Designing a minibinder against Arabidopsis 2-ODD-C23.2

How does a helical protein grip a surface made largely of loops, where a few aromatic rings lie among many acidic and basic side chains? Burying a ring can pay, but stripping water from a charge is costly unless a suitable partner takes its place. This is the problem posed by a site on homoarginine-6-hydroxylase 2-ODD-C23.2 from Arabidopsis thaliana.

Target sequence: MVIYHRKVVFTYVRAKRFYHFLNIEMVTDFKSLLPVIDISPLLAKCDDFDMAEDAGVVEVVGKLDRACRDVGFFYVIGHGISDDLINKVKEMTHQFFELPYEEKLKIKITPTAGYRGYQRIGVNFTSGKQDMHEAIDCYREFKQGKHGDIGKVLEGPNQWPGNPQEYKDLMEKYIKLCTDLSRNILRGISLALGGSPYEFEGKMLRDPFWVMRIIGYPGVNQENVIGCGAHTDYGLLTLINQDDDKTALQVKNVDGDWIPAIPIPGSFICNIGDMLTILSNGVYQSTLHKVINNSPKYRVCVAFFYETNFEAEVEPLDIFKEKHPRKETSQVAKRVVYGQHLINKVLTTFANLVENS

Starting minibinder, 114 residues: DERVKRLIEYAELLLKEAEELIKNGDLEEAIKAAEWLLLEVKYLIFLARMLMEQGDLEAARRLLQLATELINLAQEIVDLALKLNPDSEEAKRLLEEVKKLIDRLEQLLEEIKN

Predicted complex (target, then binder):
Amino acid sequence: MVIYHRKVVFTYVRAKRFYHFLNIEMVTDFKSLLPVIDISPLLAKCDDFDMAEDAGVVEVVGKLDRACRDVGFFYVIGHGISDDLINKVKEMTHQFFELPYEEKLKIKITPTAGYRGYQRIGVNFTSGKQDMHEAIDCYREFKQGKHGDIGKVLEGPNQWPGNPQEYKDLMEKYIKLCTDLSRNILRGISLALGGSPYEFEGKMLRDPFWVMRIIGYPGVNQENVIGCGAHTDYGLLTLINQDDDKTALQVKNVDGDWIPAIPIPGSFICNIGDMLTILSNGVYQSTLHKVINNSPKYRVCVAFFYETNFEAEVEPLDIFKEKHPRKETSQVAKRVVYGQHLINKVLTTFANLVENS
Amino acid sequence: DERVKRLIEYAELLLKEAEELIKNGDLEEAIKAAEWLLLEVKYLIFLARMLMEQGDLEAARRLLQLATELINLAQEIVDLALKLNPDSEEAKRLLEEVKKLIDRLEQLLEEIKN
Repeated sequence: MVIYHRKVVFTYVRAKRFYHFLNIEMVTDFKSLLPVIDISPLLAKCDDFDMAEDAGVVEVVGKLDRACRDVGFFYVIGHGISDDLINKVKEMTHQFFELPYEEKLKIKITPTAGYRGYQRIGVNFTSGKQDMHEAIDCYREFKQGKHGDIGKVLEGPNQWPGNPQEYKDLMEKYIKLCTDLSRNILRGISLALGGSPYEFEGKMLRDPFWVMRIIGYPGVNQENVIGCGAHTDYGLLTLINQDDDKTALQVKNVDGDWIPAIPIPGSFICNIGDMLTILSNGVYQSTLHKVINNSPKYRVCVAFFYETNFEAEVEPLDIFKEKHPRKETSQVAKRVVYGQHLINKVLTTFANLVENS
Repeated sequence: DERVKRLIEYAELLLKEAEELIKNGDLEEAIKAAEWLLLEVKYLIFLARMLMEQGDLEAARRLLQLATELINLAQEIVDLALKLNPDSEEAKRLLEEVKKLIDRLEQLLEEIKN
């Protein structure tokens, strides 16, 4: 038992069963590594004029503030999205990735498909190291011409699998629910930063772009296979829906230690991104995270990225500059144009895919 | 003060954009603009309440008057949408929201008189 403290990341389920077997309630341990936040009181009031004063909202907001100041990752429960839908998203994704490569390649990523579609195993790299996963890249669809010449490269529909047949309808419903959930969580985060509920719904934020990566990690018989190299997320907020049966996601805490993000059934894992760091005037920091695979099982992860408006020029919000002034010794980050960054990333990623084919 | 000025300018821009969408007959985009008008109303109400708590009743009144202008235009859009499609669930939902916001604004304007 003492030896497993350094290996608690792989034995959470066994540790819980061990304590239950001894009839001892776990007081602290690795559950305190990432917070679990029941957001149902927030969701019940998020459209009310007086939400900021509701005792349930105040409690959730306090938990959000602590989580975002500390590790920047947390589990979300009480989110109102049914277990059936969450599980069906993963089940249909498993079914697609189990198809022969020839079937998956029918929706392969191409420039004429708006850089949307399937990527085979081993063509993605993070920090020069190969990522052992396959994926489908999806982006918010928009009318031709809406985002000028820069947005032209992403024009067109997403390439949804035709097998399973219901995949597109399921995923479009799921995306709408994730968009709404992310917006409501951001109302809580806005209150946590000392703003109105609506600070992340202003002119450059009220019509958010979104990105979805539907990721499959092949099973491995080796230890420490890189499924996805260490990175931060670019947008505002990420919702992660992952398989429950193996821990692979690791998160870097403020002490520089890698913490396991053990799956909790029926929850989302939620984290903040680089644009939220900028908008909050640096109060909340986006968090390095990676996927390290040690499991012989195939593992699915569906990541939904809630972003800014495509055309947003992102800078710290005035209210958060006033409430959380920064030390003047650090250089203030210049404006970031979200859409230009996204397109540059898309084009660079695709060029690397072609090179490594 | 400077922030209030920028909020007023933004709200006036929203008014102009919504009016142009109605004139051009782009009802679906006008409904989306109505949603954004009502969101801005909620923000103006929040700020007005903060100003009332600080004792700056004149600035609060200005924000509530602006919010009333935004609501009136949003109601105009919603009324047009329901005239063209009485079964629109989006327009019905927005109409309910307009009624709630009008009631809240009247309450706050009465509180300022005290």

All structures and binding outcomes here come from computation, not measurement. At the start, the binder's helix 1 meets the target's K203, R206, D318 and E322. Helix 2 lies along the target loop around Y198, and helix 4 covers target F49. Each trial makes replacements in the best binder so far, called the baseline.

Trial 1 is R6L+Y10L+L13W, all on helix 1. R6 forms a salt bridge with target D318, Y10 rests against target K203 and hydrogen-bonds to R206, and L13 just grazes K203. The combination sharply lowers predicted affinity, and the starting design stays. No reliable bound arrangement emerges, so there are no new contacts to inspect. Plausibly, three hydrophobic side chains are poor partners for this charged patch.

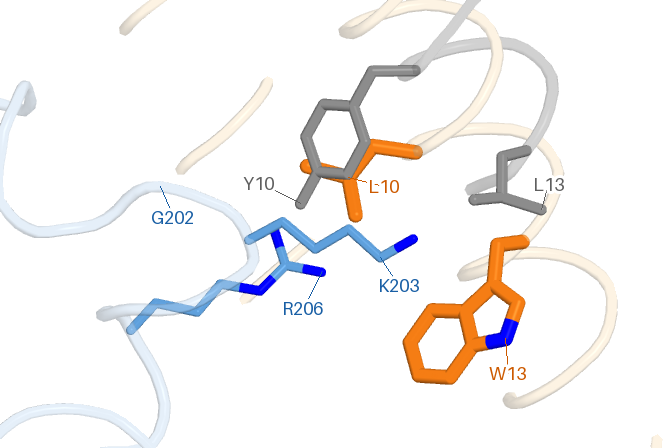
Y10L and L13W near target G202, K203 and R206, with old side chains gray, new ones orange and target residues blue. Each close-up shows one of several predicted models, with close polar atoms joined by dashes; the text goes by what most predictions agree on, which may be fewer bonds.

Trial 2 is L13E+A30L+L47E. L13 brushes target K203, while A30 and L47 on helix 2 have no lasting target contact. The predicted effect on binding is strongly favorable, and this becomes the baseline. E13 forms a salt bridge with K203, L30 has no steady partner, and E47 sits near the like charge of target E199. The bridge is an attractive explanation, but the three contributions cannot be separated.

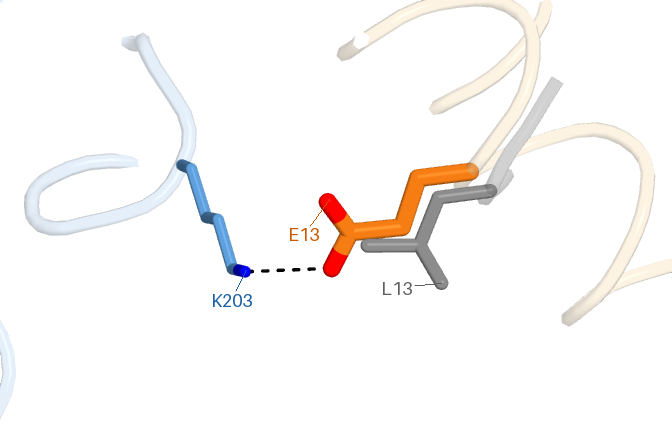
L13E beside target K203.

Trial 3, Y10F+L30A+E47L, removes the hydroxyl from Y10, which hydrogen-bonds to target R206, and reverses the two helix 2 replacements. Predicted affinity falls steeply, so the baseline holds. F10 lies against target K203 and R206 without that bond, A30 and L47 make no steady contact, and binder K32 loses a salt bridge to target D207. E13 is still present, so it does not by itself secure the earlier gain.

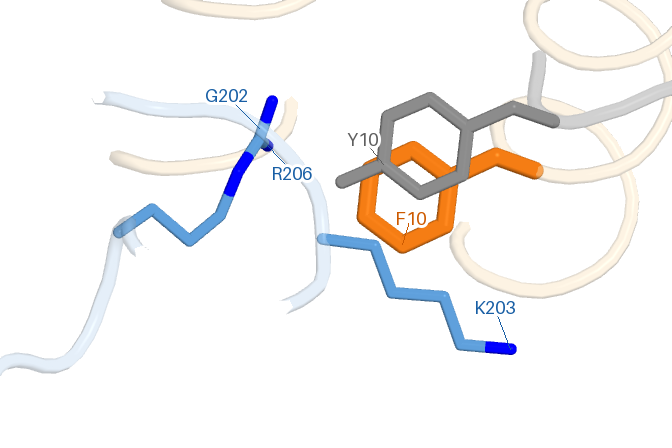
Y10F with target G202, K203 and R206.

Trial 4 is R3Y+W36S. R3 on helix 1 touches target I319 and pairs with E322, while W36 on helix 2 covers target R206 and D207. The variant ranks below the baseline for predicted binding and is dropped. Y3 keeps the I319 contact and hydrogen-bonds to target E199, and S36 hydrogen-bonds to R206. However, binder Y10, E17 and K32 lose polar links to R206 or D207. The new bonds may not repay the loss of those links, the E322 bridge and the broad tryptophan ring.

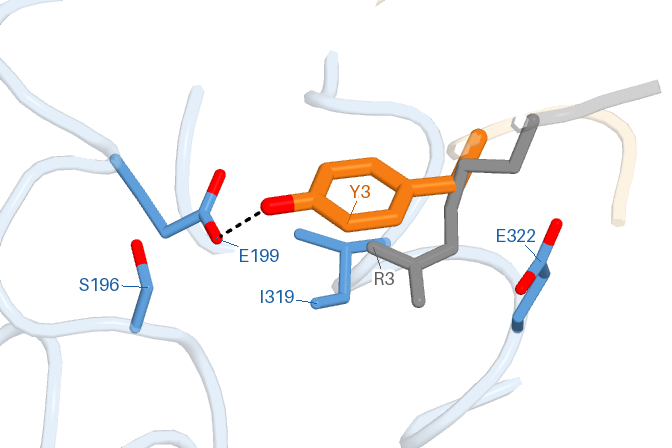
R3Y with target S196, E199, I319 and E322.

Trial 5, Y10W+L30A+E47L, enlarges the ring that meets target K203 and R206 and repeats the two reversions. In the model, this renders the binder far less sticky toward the target, and it is set aside. W10 touches K203 but lacks the bond to R206, and the salt bridges from binder E17 and K32 disappear. Either the ring or the reversions could be responsible.

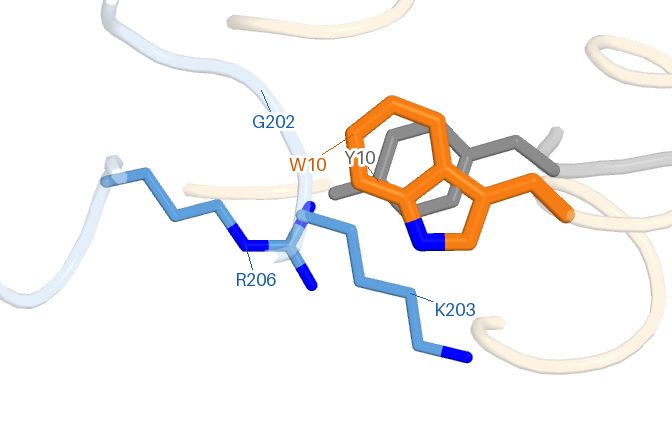
Y10W with target G202, K203 and R206.

Trial 6 is Y10R+L30A+E47A. It again replaces the tyrosine at target K203 and R206, the noncontacting L30, and the glutamate near target E199. This greatly lowers predicted affinity, and the baseline stands. None of the new residues holds a target contact, and binder K32 again loses target D207. Arginine may be unwelcome beside two positive charges, but trials 3, 5 and 6 also share the removal of L30 and E47, which could matter more than their contacts suggest.

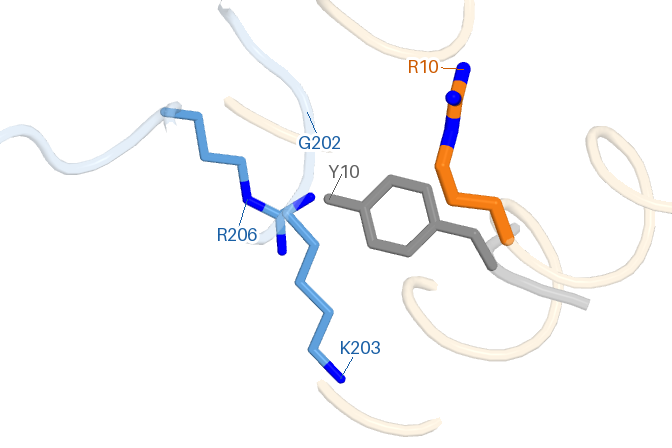
Y10R with target G202, K203 and R206.

Trial 7, Y10A+L101A, trims both the tyrosine at target K203 and R206 and a helix 4 leucine resting on target F49. The computed effect on binding is favorable, and both alanines join the baseline. A10 has no steady contact, A101 still reaches F49, and binder R6 gains a salt bridge to target E322. The Y10 hydrogen bond and the K32 bridge to target D207 are both gone, so neither is essential. This shifts suspicion for the losses in trials 3, 5 and 6 toward positions 30 and 47. Smaller side chains may let the helices settle better, though neither alanine is tested alone.

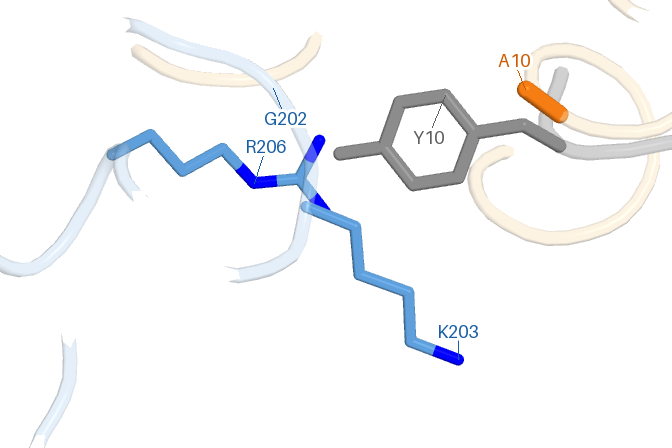
Y10A with target G202, K203 and R206.

Trial 8 is E35D+E40D+E47Y, all on helix 2. E35 and E40 have no regular target partner, and E47 lies near target E199. Predicted affinity stays about level, and the baseline is kept. D35 remains unengaged, D40 pairs with target R206, and Y47 touches target S196 and hydrogen-bonds to E199. Binder R6 loses its bridge to target E322, perhaps offsetting these gains.

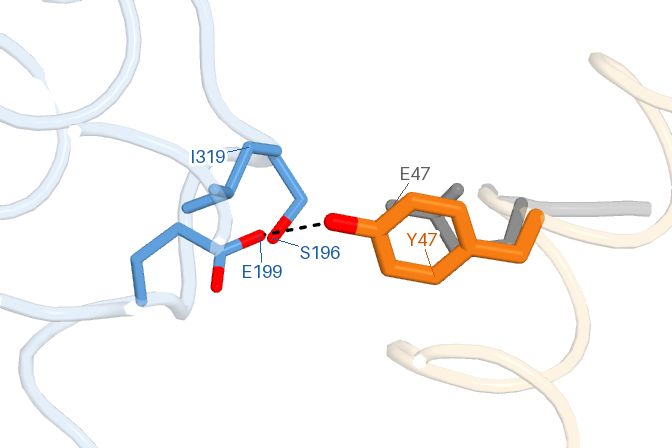
E47Y with target S196, E199 and I319.

Trial 9 is A10R+E19K+I45F. A10 and E19 on helix 1 make no steady contact, while I45 on helix 2 leans on target F49. The variant ranks roughly equal to the baseline for predicted binding and is not adopted. R10 skims target E201 and G202, and K19 finds no partner. F45 meets F49, where binder K100 takes over from A101, so contacts seem mostly to be exchanged.

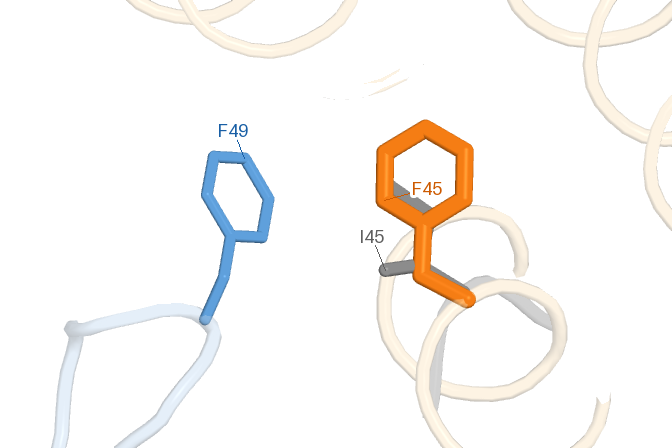
I45F beside target F49.

Trial 10, A10R+L27Y+I45F, again changes the isoleucine on target F49, along with two residues lacking steady contacts, A10 and helix 2's L27. The modelled binder is about as sticky as before, so nothing is carried forward. F45 stays on F49, R10 only grazes the target, and Y27 is unengaged. Binder E17 and K32 gain salt bridges to target K203 and D207 without evident benefit, possibly because water competes well for these charges.

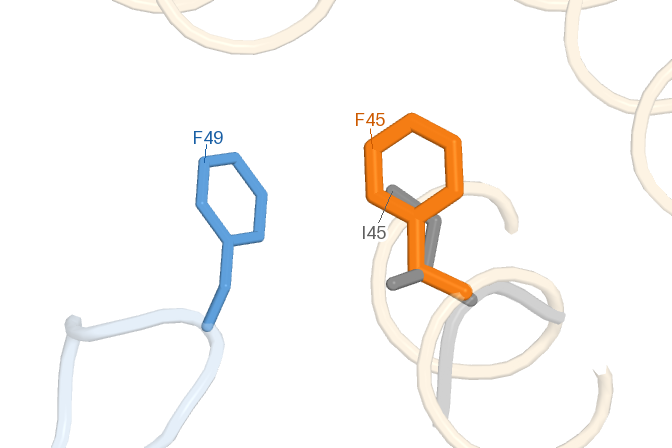
I45F and target F49.

Trial 11 is L14M+I45F. L14 on helix 1 scarcely reaches target R206, and I45 touches target F49. The pair keeps predicted affinity near baseline and is not retained. M14 settles against R206 and F45 against F49, but binder E13 loses its bridge to target K203, and binder R49 loses those to target D50 and E53. Added packing and lost charge pairs may cancel.

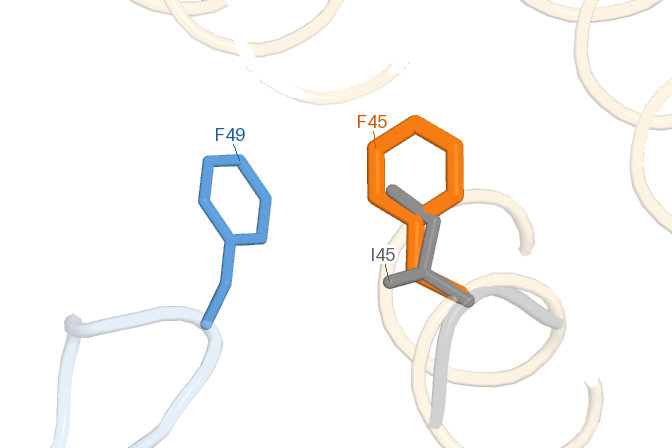
I45F shown with target F49.

Trial 12 is L39I+I45F. L39 on helix 2 lies against target Y198 and E201, and I45 against target F49. The predicted effect on binding is favorable, making this the baseline. Both new residues keep the same partners. Binder L14 now presses on target R206, and binder K100 replaces A101 at F49. Isoleucine branches closer to the backbone than leucine and may fit this loop better. Since I45F brings no net gain in three other combinations, L39I or the pairing is the likelier cause, but L39I is not tested alone.

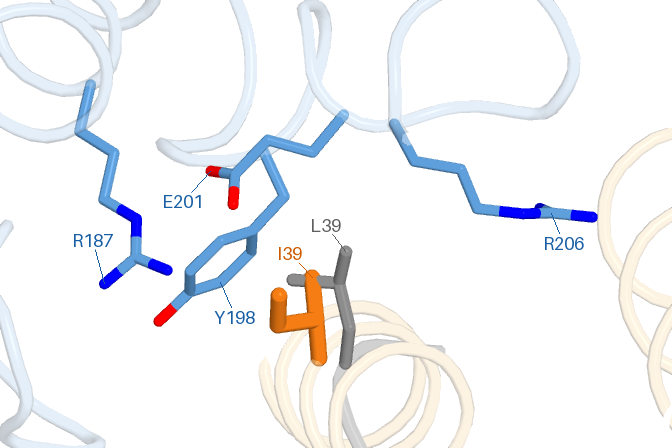
L39I with target R187, Y198, E201 and R206.

Trial 13, A10R+E47Y, replaces an alanine with no steady contact and the glutamate near target E199. Expected affinity stays about level, leaving the baseline in place. R10 hydrogen-bonds to the backbone of target Y198 but approaches the positive R206, and Y47 hydrogen-bonds to target S196 and E199. Binder E40 takes over from E17 in pairing with R206. Repulsion and the cost of shedding water may absorb the value of the new bonds.

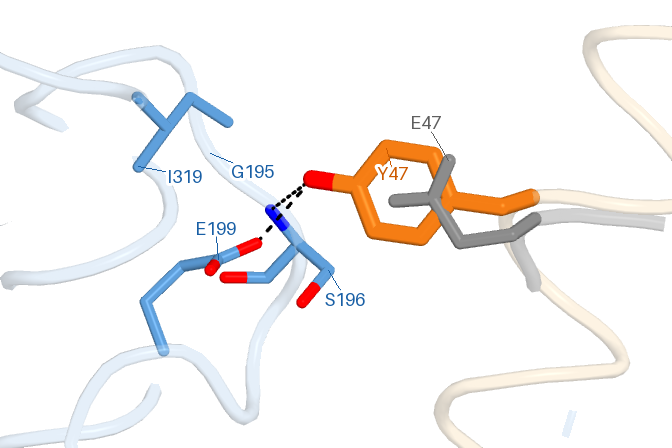
E47Y with target G195, S196, E199 and I319.

Trial 14 is E19K+E47Y. E19 has no lasting target contact, and E47 neighbors target E199. The replacements leave the binder no more or less sticky to any clear degree in the prediction, and are not kept. K19 remains unpaired, while Y47 touches target S196 and I319 and hydrogen-bonds to E199. Binder R3 switches its salt bridge from E199 to target E322, suggesting that E199 simply trades partners.

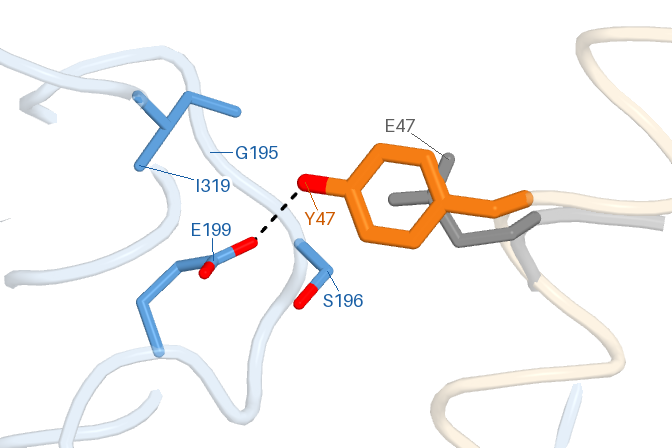
E47Y near target G195, S196, E199 and I319.

Trial 15, E40D+E47Y, shortens the unengaged E40 and again replaces the glutamate near target E199. It slightly lowers predicted affinity, so the baseline remains. D40 only brushes target R206, and Y47 again meets target S196 and E199. Binder R3 makes the same switch, while binder R6 loses its packing against target D318 and its bridge to E322, which may explain the small decline.

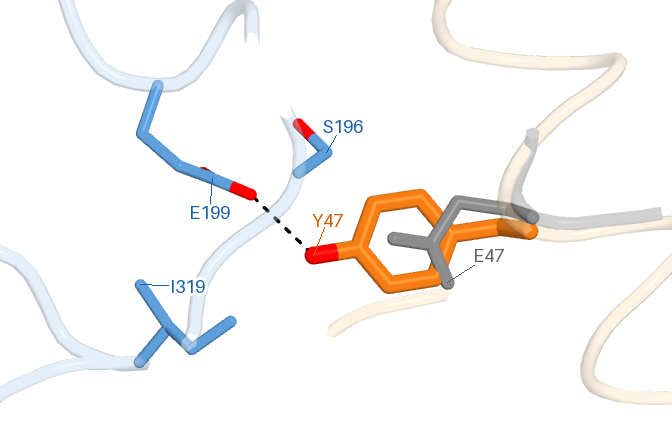
E47Y alongside target G195, S196, E199 and I319.

The best design is that of trial 12, which carries Y10A+L13E+A30L+L39I+I45F+L47E+L101A. Its predicted binding is far better than that of the start, and its interface is modelled with confidence.

Final sequence: DERVKRLIEAAEELLKEAEELIKNGDLEELIKAAEWLLIEVKYLFFEARMLMEQGDLEAARRLLQLATELINLAQEIVDLALKLNPDSEEAKRLLEEVKKAIDRLEQLLEEIKN

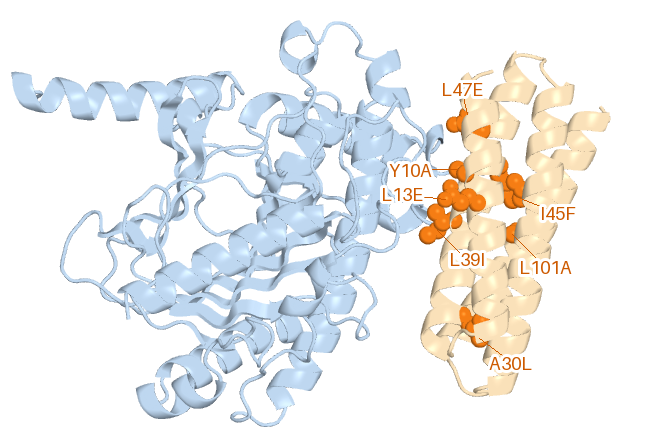
The final complex, with the target pale blue, the binder pale orange and side chains that differ from the start as orange spheres.

The predictions favor a hydrophobic and aromatic strip on binder helix 2: W36 on target R206 and D207, I39 on Y198 and E201, Y43 on S196, Y198 and E199, F45 on F49, and F46 on S196 and P197. Around it they favor complementary charges. Binder E13 and E17 meet target K203 and R206, binder R3 and R6 meet target E199, D318 and E322, and binder R49 and R104 meet the acidic patch around target D50. Several of these positions are never varied, so their roles rest on modelled contacts alone.

The predictions also favor alanine at binder positions 10 and 101, taken together, and keeping L30 with E47, although the contacts do not explain that pair. They argue against making the charged face of helix 1 hydrophobic, or giving up R3 and W36 together. Extra hydrogen bonds and salt bridges bring no predicted gain in the variants where they come at the expense of existing ones around target E199.